A glutamate on a short helix of the target, YunG, is the most distinctive residue of this site: in the starting nanobody, consecutive residues of CDR2 curl around it and offer it backbone hydrogen bonds. The structures, and every judgment of whether a mutation strengthens, weakens or preserves binding, are computed rather than measured.

Target sequence: MTFEDEMRVLTCLTEAWSAESSSQWSPHNPAAGQCGVTAALVQDRFGGRILKTRIGSSFHYYNEIAGRRIDFTESQFDEPPDPEDRPALRDEAAADGTPAQFAALTARFDAAWRRRKQGSS

Starting nanobody: QGQLVESGGGLVQPGGSLRLSCADAGSIYSITIMGWYRQAPGKERELVARIMFYYSTHYADFVKGRFTISRDNAKSTLYLQMNSLKPEDTAMYYCAKLVLLLNGDIYTYWGQGTRVTVSA

Backbone model:
């Protein structure tokens, strides 16, 4: 995945993250509380693996694409997590949110992706 | 949004180290991607390293392993630790910030640069 591809994914995620995909969403922390559904969506669309690291009593989910760690939701944290890079299954990551949250994220992401694929130049 | 001020450049011998800093005086709540670029005399500006936030990083092939990009978001400061410097690293080094808005628009801001000279 090129840097330009990653930026396009991040711009579409930023438009897609909302109160419908996370109860912790805010304009000042749009990635908050949706790392699992985001990681699952990214894997569904772009392949690679899902990774996880322990944060307190729960896990933080992120991606590995073409052998590189990519964490699209790391902006939600005030302090850097310690990335243990433990493997995670797609269904495990998706289940970190609700089916409704995943569906909302997916629909909004796909709409944003179509708009930018049609050549905003 | 945001004036970027680089510092930490200077004259250093081959094999030496420098740490560049970039202060983001206009930092506010937003998703931002920061990076370092360089431009040697007679050459085009080229990417050195980018960081999404903490550890989603990219390095140009020529610098991988020698340079480390990092970011202290509490201080709104970007760093580039440069080790094992070579004469071909001589360039003006620029900080860049890509500000990503909720509607998906991206704005790029550049610093004025800090000069790095590597010579005996």
């Amino acid at each position: 995945m090129t840097f330009e591809d990653e930026m396009r994914v991040l711009t579409c995620l930023t438009e897609a993250w909302s109160a419908e995909s996370s109860s912790q969403w805010s304009p000042h922390n749009p990635a908050a509380g949706q790392c699992g559904v985001t990681a699952a969506l990214v894997q569904d669309r772009f392949g690679g693996r899902i990774l996880k690291t322990r944060i307190g009593s729960s896990f933080h989910y992120y991606n590995e694409i073409a052998g590189r760690r990519i964490d699209f939701t790391e902006s939600q944290f005030d302090e850097p997590p310690d990335p243990e890079d433990r493997p995670a299954l797609r269904d495990e990551a998706a289940a970190d949110g609700t089916p409704a949250q995943f569906a909302a994220l997916t629909a909004r992401f796909d709409a944003a992706w179509r708009r930018r694929k049609q050549g905003s130049s | 949004q945001g004036q970027l001020v680089e510092s930490g450049g200077g004259l250093v011998q081959p094999g030496g180290s420098l740490r560049l800093s970039c202060a983001d005086a206009g930092s506010i709540y937003s998703i931002t991607i920061m990076g370092w670029y360089r431009q040697a005399p007679g050459k085009e500006r080229e990417l050195v390293a980018r960081i999404m936030f903490y550890y989603s990083t990219h390095y140009a092939d020529f610098v991988k392993g020698r340079f480390t990009i990092s970011r202290d978001n509490a201080k709104s400061t970007l760093y580039l630790q440069m080790n094992s410097l070579k004469p071909e690293d001589t360039a003006m080094y620029y900080c860049a910030k890509l500000v990503l808005l909720l509607n998906g628009d991206i704005y790029t801001y550049w610093g004025q640069g800090t000069r790095v000279t590597v010579s005996a």

Numbering is sequential along each chain and follows no antibody scheme. The glutamate is target Glu74, and nearby, CDR1 and CDR3 cover a target helix bearing Phe3, Met7, Leu10 and Thr14. Each step is compared with the parent sequence, the best design up to that point.

With binder tyrosine 29 to leucine and asparagine 103 to tryptophan in place, the target is predicted to be engaged worse than by the parent sequence. Position 29 has no lasting target contact in either form. Asn103 makes a backbone hydrogen bond to target Arg116, whereas Trp103 only grazes target Gly119 and Ser120, and binder His58 also loses its hold on target Arg68. The lost bonds may explain the decline, though neither mutation can be blamed alone. Both are dropped.

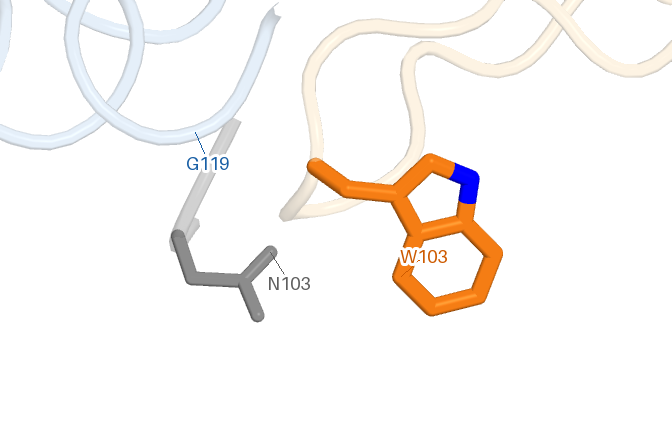
Asparagine 103 to tryptophan near target Gly119, with the old binder laid onto the new pose, the old side chain gray, the new one orange and the target blue. Dashes in these pictures mark polar contacts in a single prediction; the discussion ignores those that don't recur across predictions.

The serine 30 to proline variant of the binder gains predicted affinity. Ser30 makes no consistent contact, while the proline rests against His28 and Pro30 of the target. Its ring probably supplies nonpolar surface and may also stiffen CDR1. Elsewhere, binder Tyr55 gains a hydrogen bond to the backbone of target Pro81, and binder Ser56 loses its side-chain bond to target Glu74. The proline is carried forward.

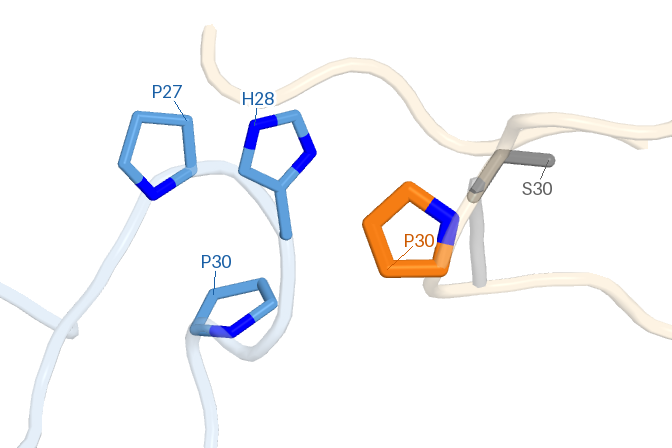
Serine 30 to proline, with target Pro27, His28 and Pro30.

For isoleucine 106 to threonine, modelled binding to the target is higher. Ile106 only brushes target Met7 and Thr11, and Thr106 just reaches Thr11, so direct contacts explain little. A smaller, more polar side chain may let the neighbors settle, since binder Ile31 and Leu100 now meet target Thr14, and binder Arg50 meets target Met7. The threonine stays.

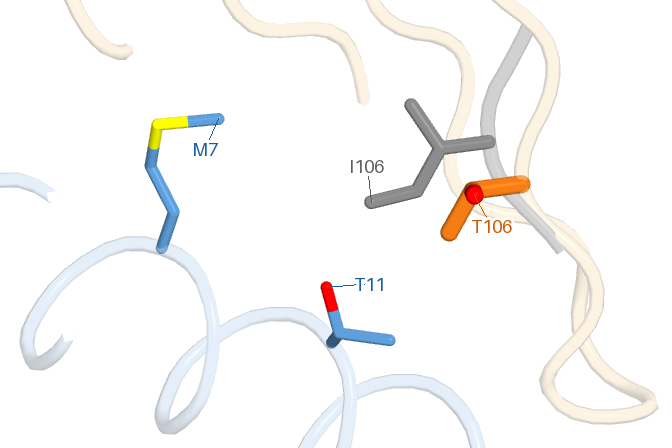
Isoleucine 106 to threonine, with target Met7 and Thr11.

The mutant combining methionine 52 to leucine with leucine 102 to valine is computed to be affinity-enhancing. In the parent sequence Met52 lies against target Glu6, whereas Leu52 nestles among target Leu10, Ile70 and Phe72, plausibly better company for a hydrophobic side chain. Val102 keeps target Trp25 and Pro30 but gives up Pro27. Binder Tyr55 gains contact with target Arg69 and Asp71, while binder Thr57 loses its backbone bond to target Arg68. Both mutations are kept, their separate contributions unknown.

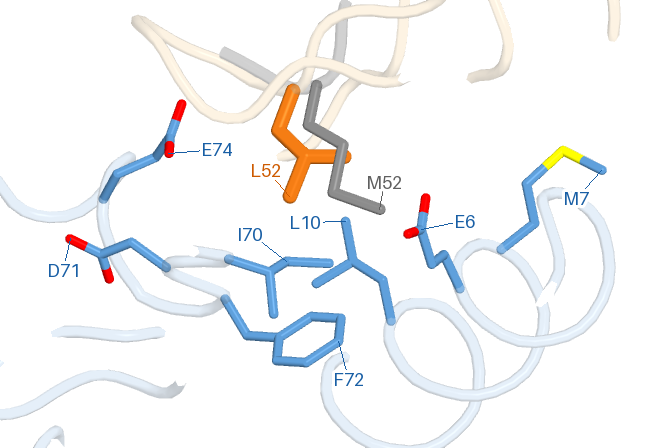
Methionine 52 to leucine, with target Glu6, Leu10, Ile70 and Phe72.

Once arginine 50 to leucine, phenylalanine 53 to tyrosine and glycine 104 to lysine are in the sequence, affinity is expected to be far lower. Position 50 still touches target Phe3, and position 53 still touches target Glu74 and Ser75. Lys104 retains the backbone bond to target Arg116 and reaches target Glu15 and Arg115, bringing its positive charge close to that of Arg115. Repulsion, or the loss of glycine's backbone freedom, could be responsible, but the step isolates neither. All three are discarded.

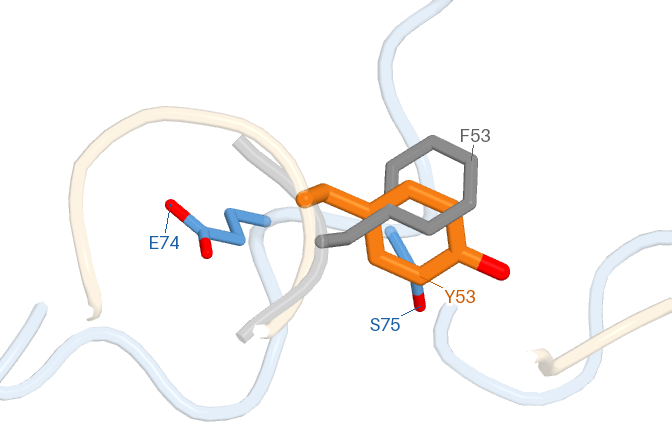
Phenylalanine 53 to tyrosine, with target Glu74 and Ser75.

With histidine 58 to phenylalanine in place, predicted engagement of the target is far worse than with the parent sequence. His58 sits against target Phe3, Glu6 and Arg68 and hydrogen bonds to the charged pair. Phe58 retains only the contact with Phe3. A ring with no polar group probably suits these charged surroundings poorly, and the histidine remains.

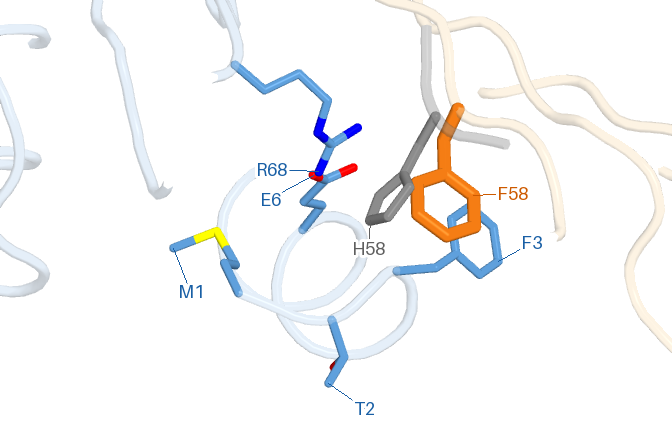
Histidine 58 to phenylalanine, with target Phe3, Glu6 and Arg68.

The tyrosine 54 to serine variant roughly keeps its predicted affinity. Tyr54 lies along target Glu74, Phe77, Glu79 and Pro80 and hydrogen bonds to the backbone of the target's loop. Ser54 gives up that packing and those bonds, but preserves the backbone bond to Glu74 and adds another through its hydroxyl. This bond, with a new salt bridge from binder Arg50 to target Glu4, may compensate. The parent sequence stands.

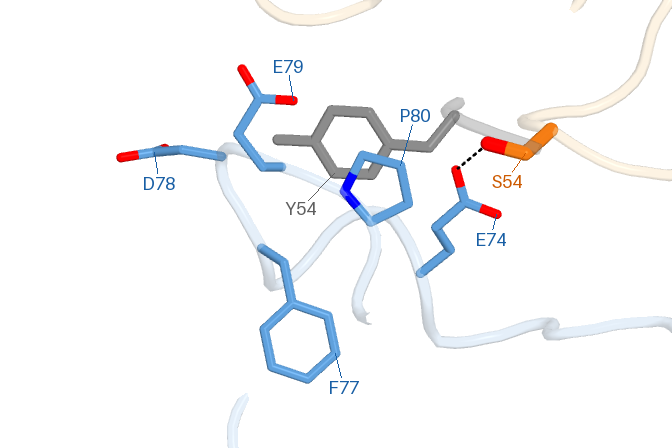
Tyrosine 54 to serine, with target Glu74 and Phe77 through Pro80.

For isoleucine 33 to valine, phenylalanine 53 to lysine and leucine 98 to tyrosine together, computed binding is higher. Val33 keeps target Met7 but releases Leu10. Lys53 retains the backbone bond to target Glu74 and trades packing against that residue for hydrogen bonds to the backbone of target Ser75 and Phe77, whose carbonyls are natural partners for an amine. Tyr98 reaches target Phe3 as well as the Met7 that leucine touched. Either gain could matter, and all three mutations enter the parent sequence.

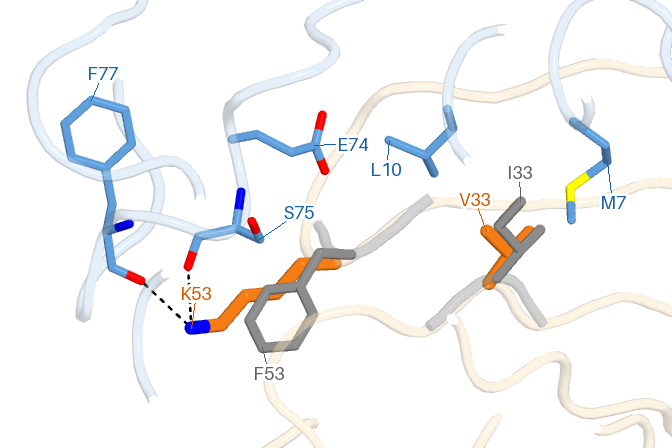
Phenylalanine 53 to lysine and isoleucine 33 to valine, with target Met7, Leu10, Glu74, Ser75 and Phe77.

The arginine 50 to phenylalanine mutant is classed as affinity-neutral in the prediction. Arg50 leans on target Phe3 and forms a salt bridge with target Glu6, while Phe50 touches both without a charge. Binder Thr57 and His58 regain hydrogen bonds to target Arg68. The salt bridge therefore seems replaceable, but the mutation is not adopted.

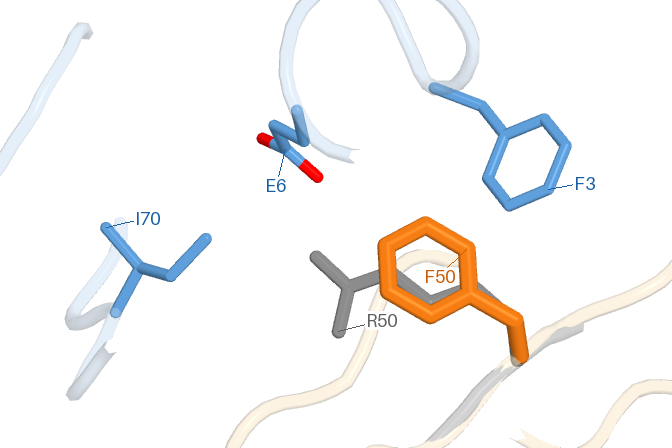
Arginine 50 to phenylalanine, with target Phe3, Glu6 and Ile70.

Once leucine 52 to methionine and tyrosine 54 to phenylalanine are in the sequence, affinity is expected to be essentially unchanged. Leu52 now touches only target Glu74, and methionine adds target Leu10, Ile70 and Phe72. Phe54 still lines the target's loop and keeps the backbone bond to Glu74, but has no hydroxyl to bond to the loop. The gain and loss may cancel, or both may be small. Neither mutation is retained.

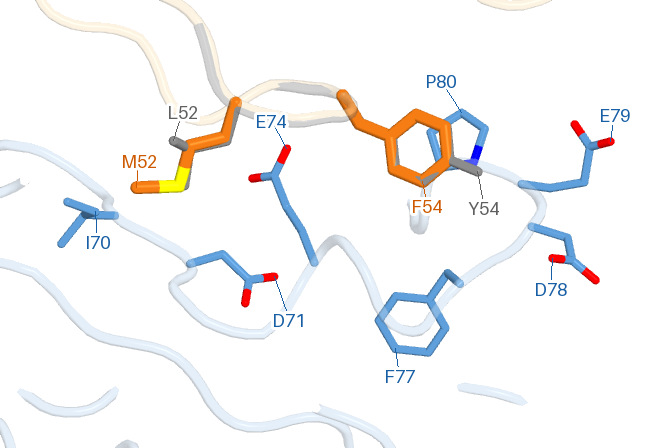
Tyrosine 54 to phenylalanine and leucine 52 to methionine, with target Ile70, Glu74 and Phe77 through Pro80.

With arginine 50 to proline and lysine 53 to arginine in place, the target is modelled as engaged about as well as by the parent sequence. Pro50 keeps target Phe3 but forfeits the salt bridge to Glu6. Arg53 still bonds to target Glu74 and the Phe77 backbone, though no longer to the Ser75 backbone. Binder His58 loses some packing, perhaps offset as binder Val33 and Leu100 reach target Phe3 and Met7, respectively. The pair is set aside.

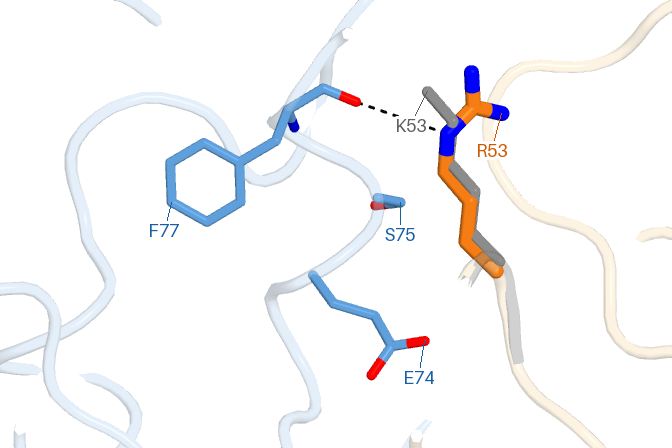
Lysine 53 to arginine, with target Glu74, Ser75 and Phe77.

The valine 102 to phenylalanine variant holds about the same computed affinity. Val102 rests on target Pro30, while the larger ring lies against target Trp25 and Pro27 instead. This looks like an even exchange of nonpolar contacts, and valine stays.

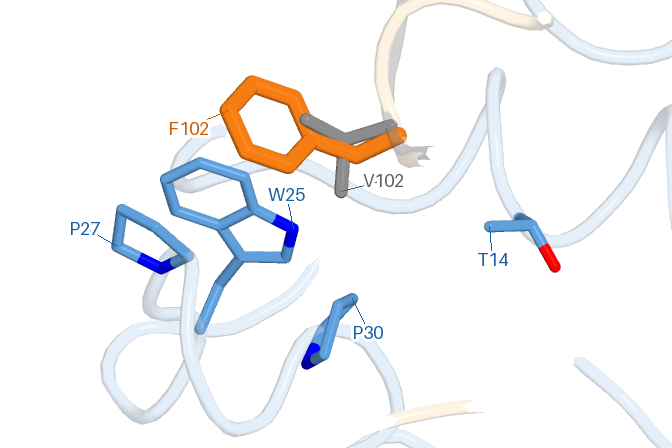
Valine 102 to phenylalanine, with target Trp25, Pro27 and Pro30.

For tyrosine 54 to tryptophan with histidine 58 to tyrosine, predicted binding is steady. Trp54 covers the same target loop, keeping bonds to Glu74 and the Phe77 backbone but losing those to Asp78 and Glu79. Tyr58 touches only target Arg68, giving up Thr2, Phe3 and Glu6. The histidine's hydrogen bond to Glu6 thus appears dispensable here. Tyrosine's polar hydroxyl may be why it fares better than phenylalanine, although the second mutation and the different parent sequence cloud the comparison. Neither is carried forward.

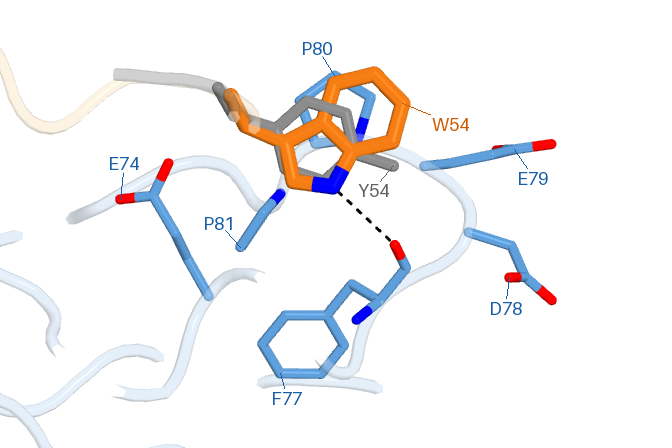
Tyrosine 54 to tryptophan, with target Glu74 and Phe77 through Pro81.

The leucine 52 to phenylalanine mutant is predicted to be affinity-neutral. Where Leu52 meets only target Glu74, the ring also reaches target Leu10, Ile70, Asp71 and Phe72. The pocket seems to accept a larger hydrophobic group without rewarding the extra contact, so leucine remains.

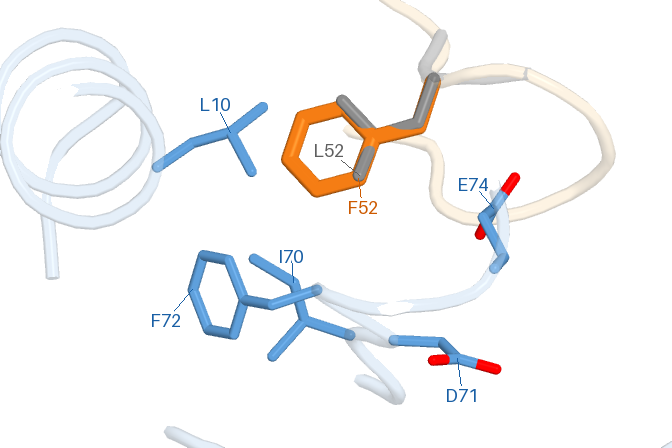
Leucine 52 to phenylalanine, with target Leu10, Ile70, Asp71, Phe72 and Glu74.

Once serine 56 to arginine is in the sequence, affinity is expected to be lower. Ser56 touches target Ile70, bonds to the backbone of target Asp71, and holds target Glu74 through both backbone and hydroxyl. Arg56 loses these bonds and reaches target Phe3 and Glu6, taking over the salt bridge from binder Arg50 while approaching the like charge of target Arg68. That is probably a poor trade for a compact hydrogen-bond network, and the mutation is rejected.

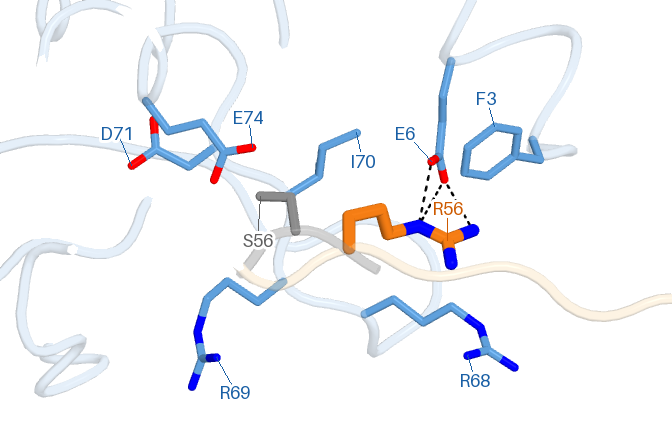
Serine 56 to arginine, with target Phe3, Glu6, Arg68, Asp71 and Glu74.

The best design overall is the parent sequence established at the eighth step. It differs from the start by Pro30, Val33, Leu52, Lys53, Tyr98, Val102 and Thr106, and is predicted to bind far better, through a confidently modelled interface.

Final nanobody: QGQLVESGGGLVQPGGSLRLSCADAGSIYPITVMGWYRQAPGKERELVARILKYYSTHYADFVKGRFTISRDNAKSTLYLQMNSLKPEDTAMYYCAKYVLLVNGDTYTYWGQGTRVTVSA

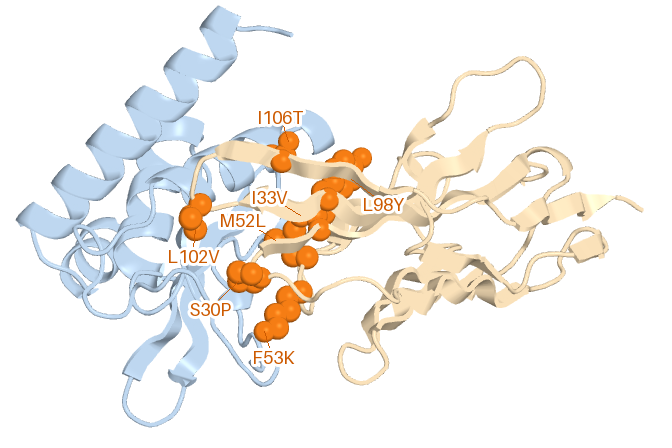
The whole final complex, with the target pale blue, the binder pale orange and the side chains that differ from the start as orange spheres.

The predictions favor a binder whose CDR2 backbone, from 53 to 56, wraps target Glu74. Within that stretch they support a small hydrogen-bonding serine at 56 and lysine or arginine at 53, while Tyr55, never varied, holds target Asp71. Binder position 58 appears to need a ring with some polarity. Proline at 30 and threonine at 106 are the only mutations shown to improve predicted binding on their own. Binder Ile31, Val33, Tyr98 and Leu100 provide largely hydrophobic cover for the target's first helix.

There is latitude at binder positions 52 and 102, which accept hydrophobic side chains of different sizes, at 54, which takes aromatics or serine, and at 50, which touches target Phe3 with or without a charge. Extra bulk at 52, 54 or 102 brings no predicted gain. The predictions argue against phenylalanine at 58 and arginine at 56 and, less certainly because other mutations came with them, against tryptophan at 103 and a lysine at 104 beside target Arg115.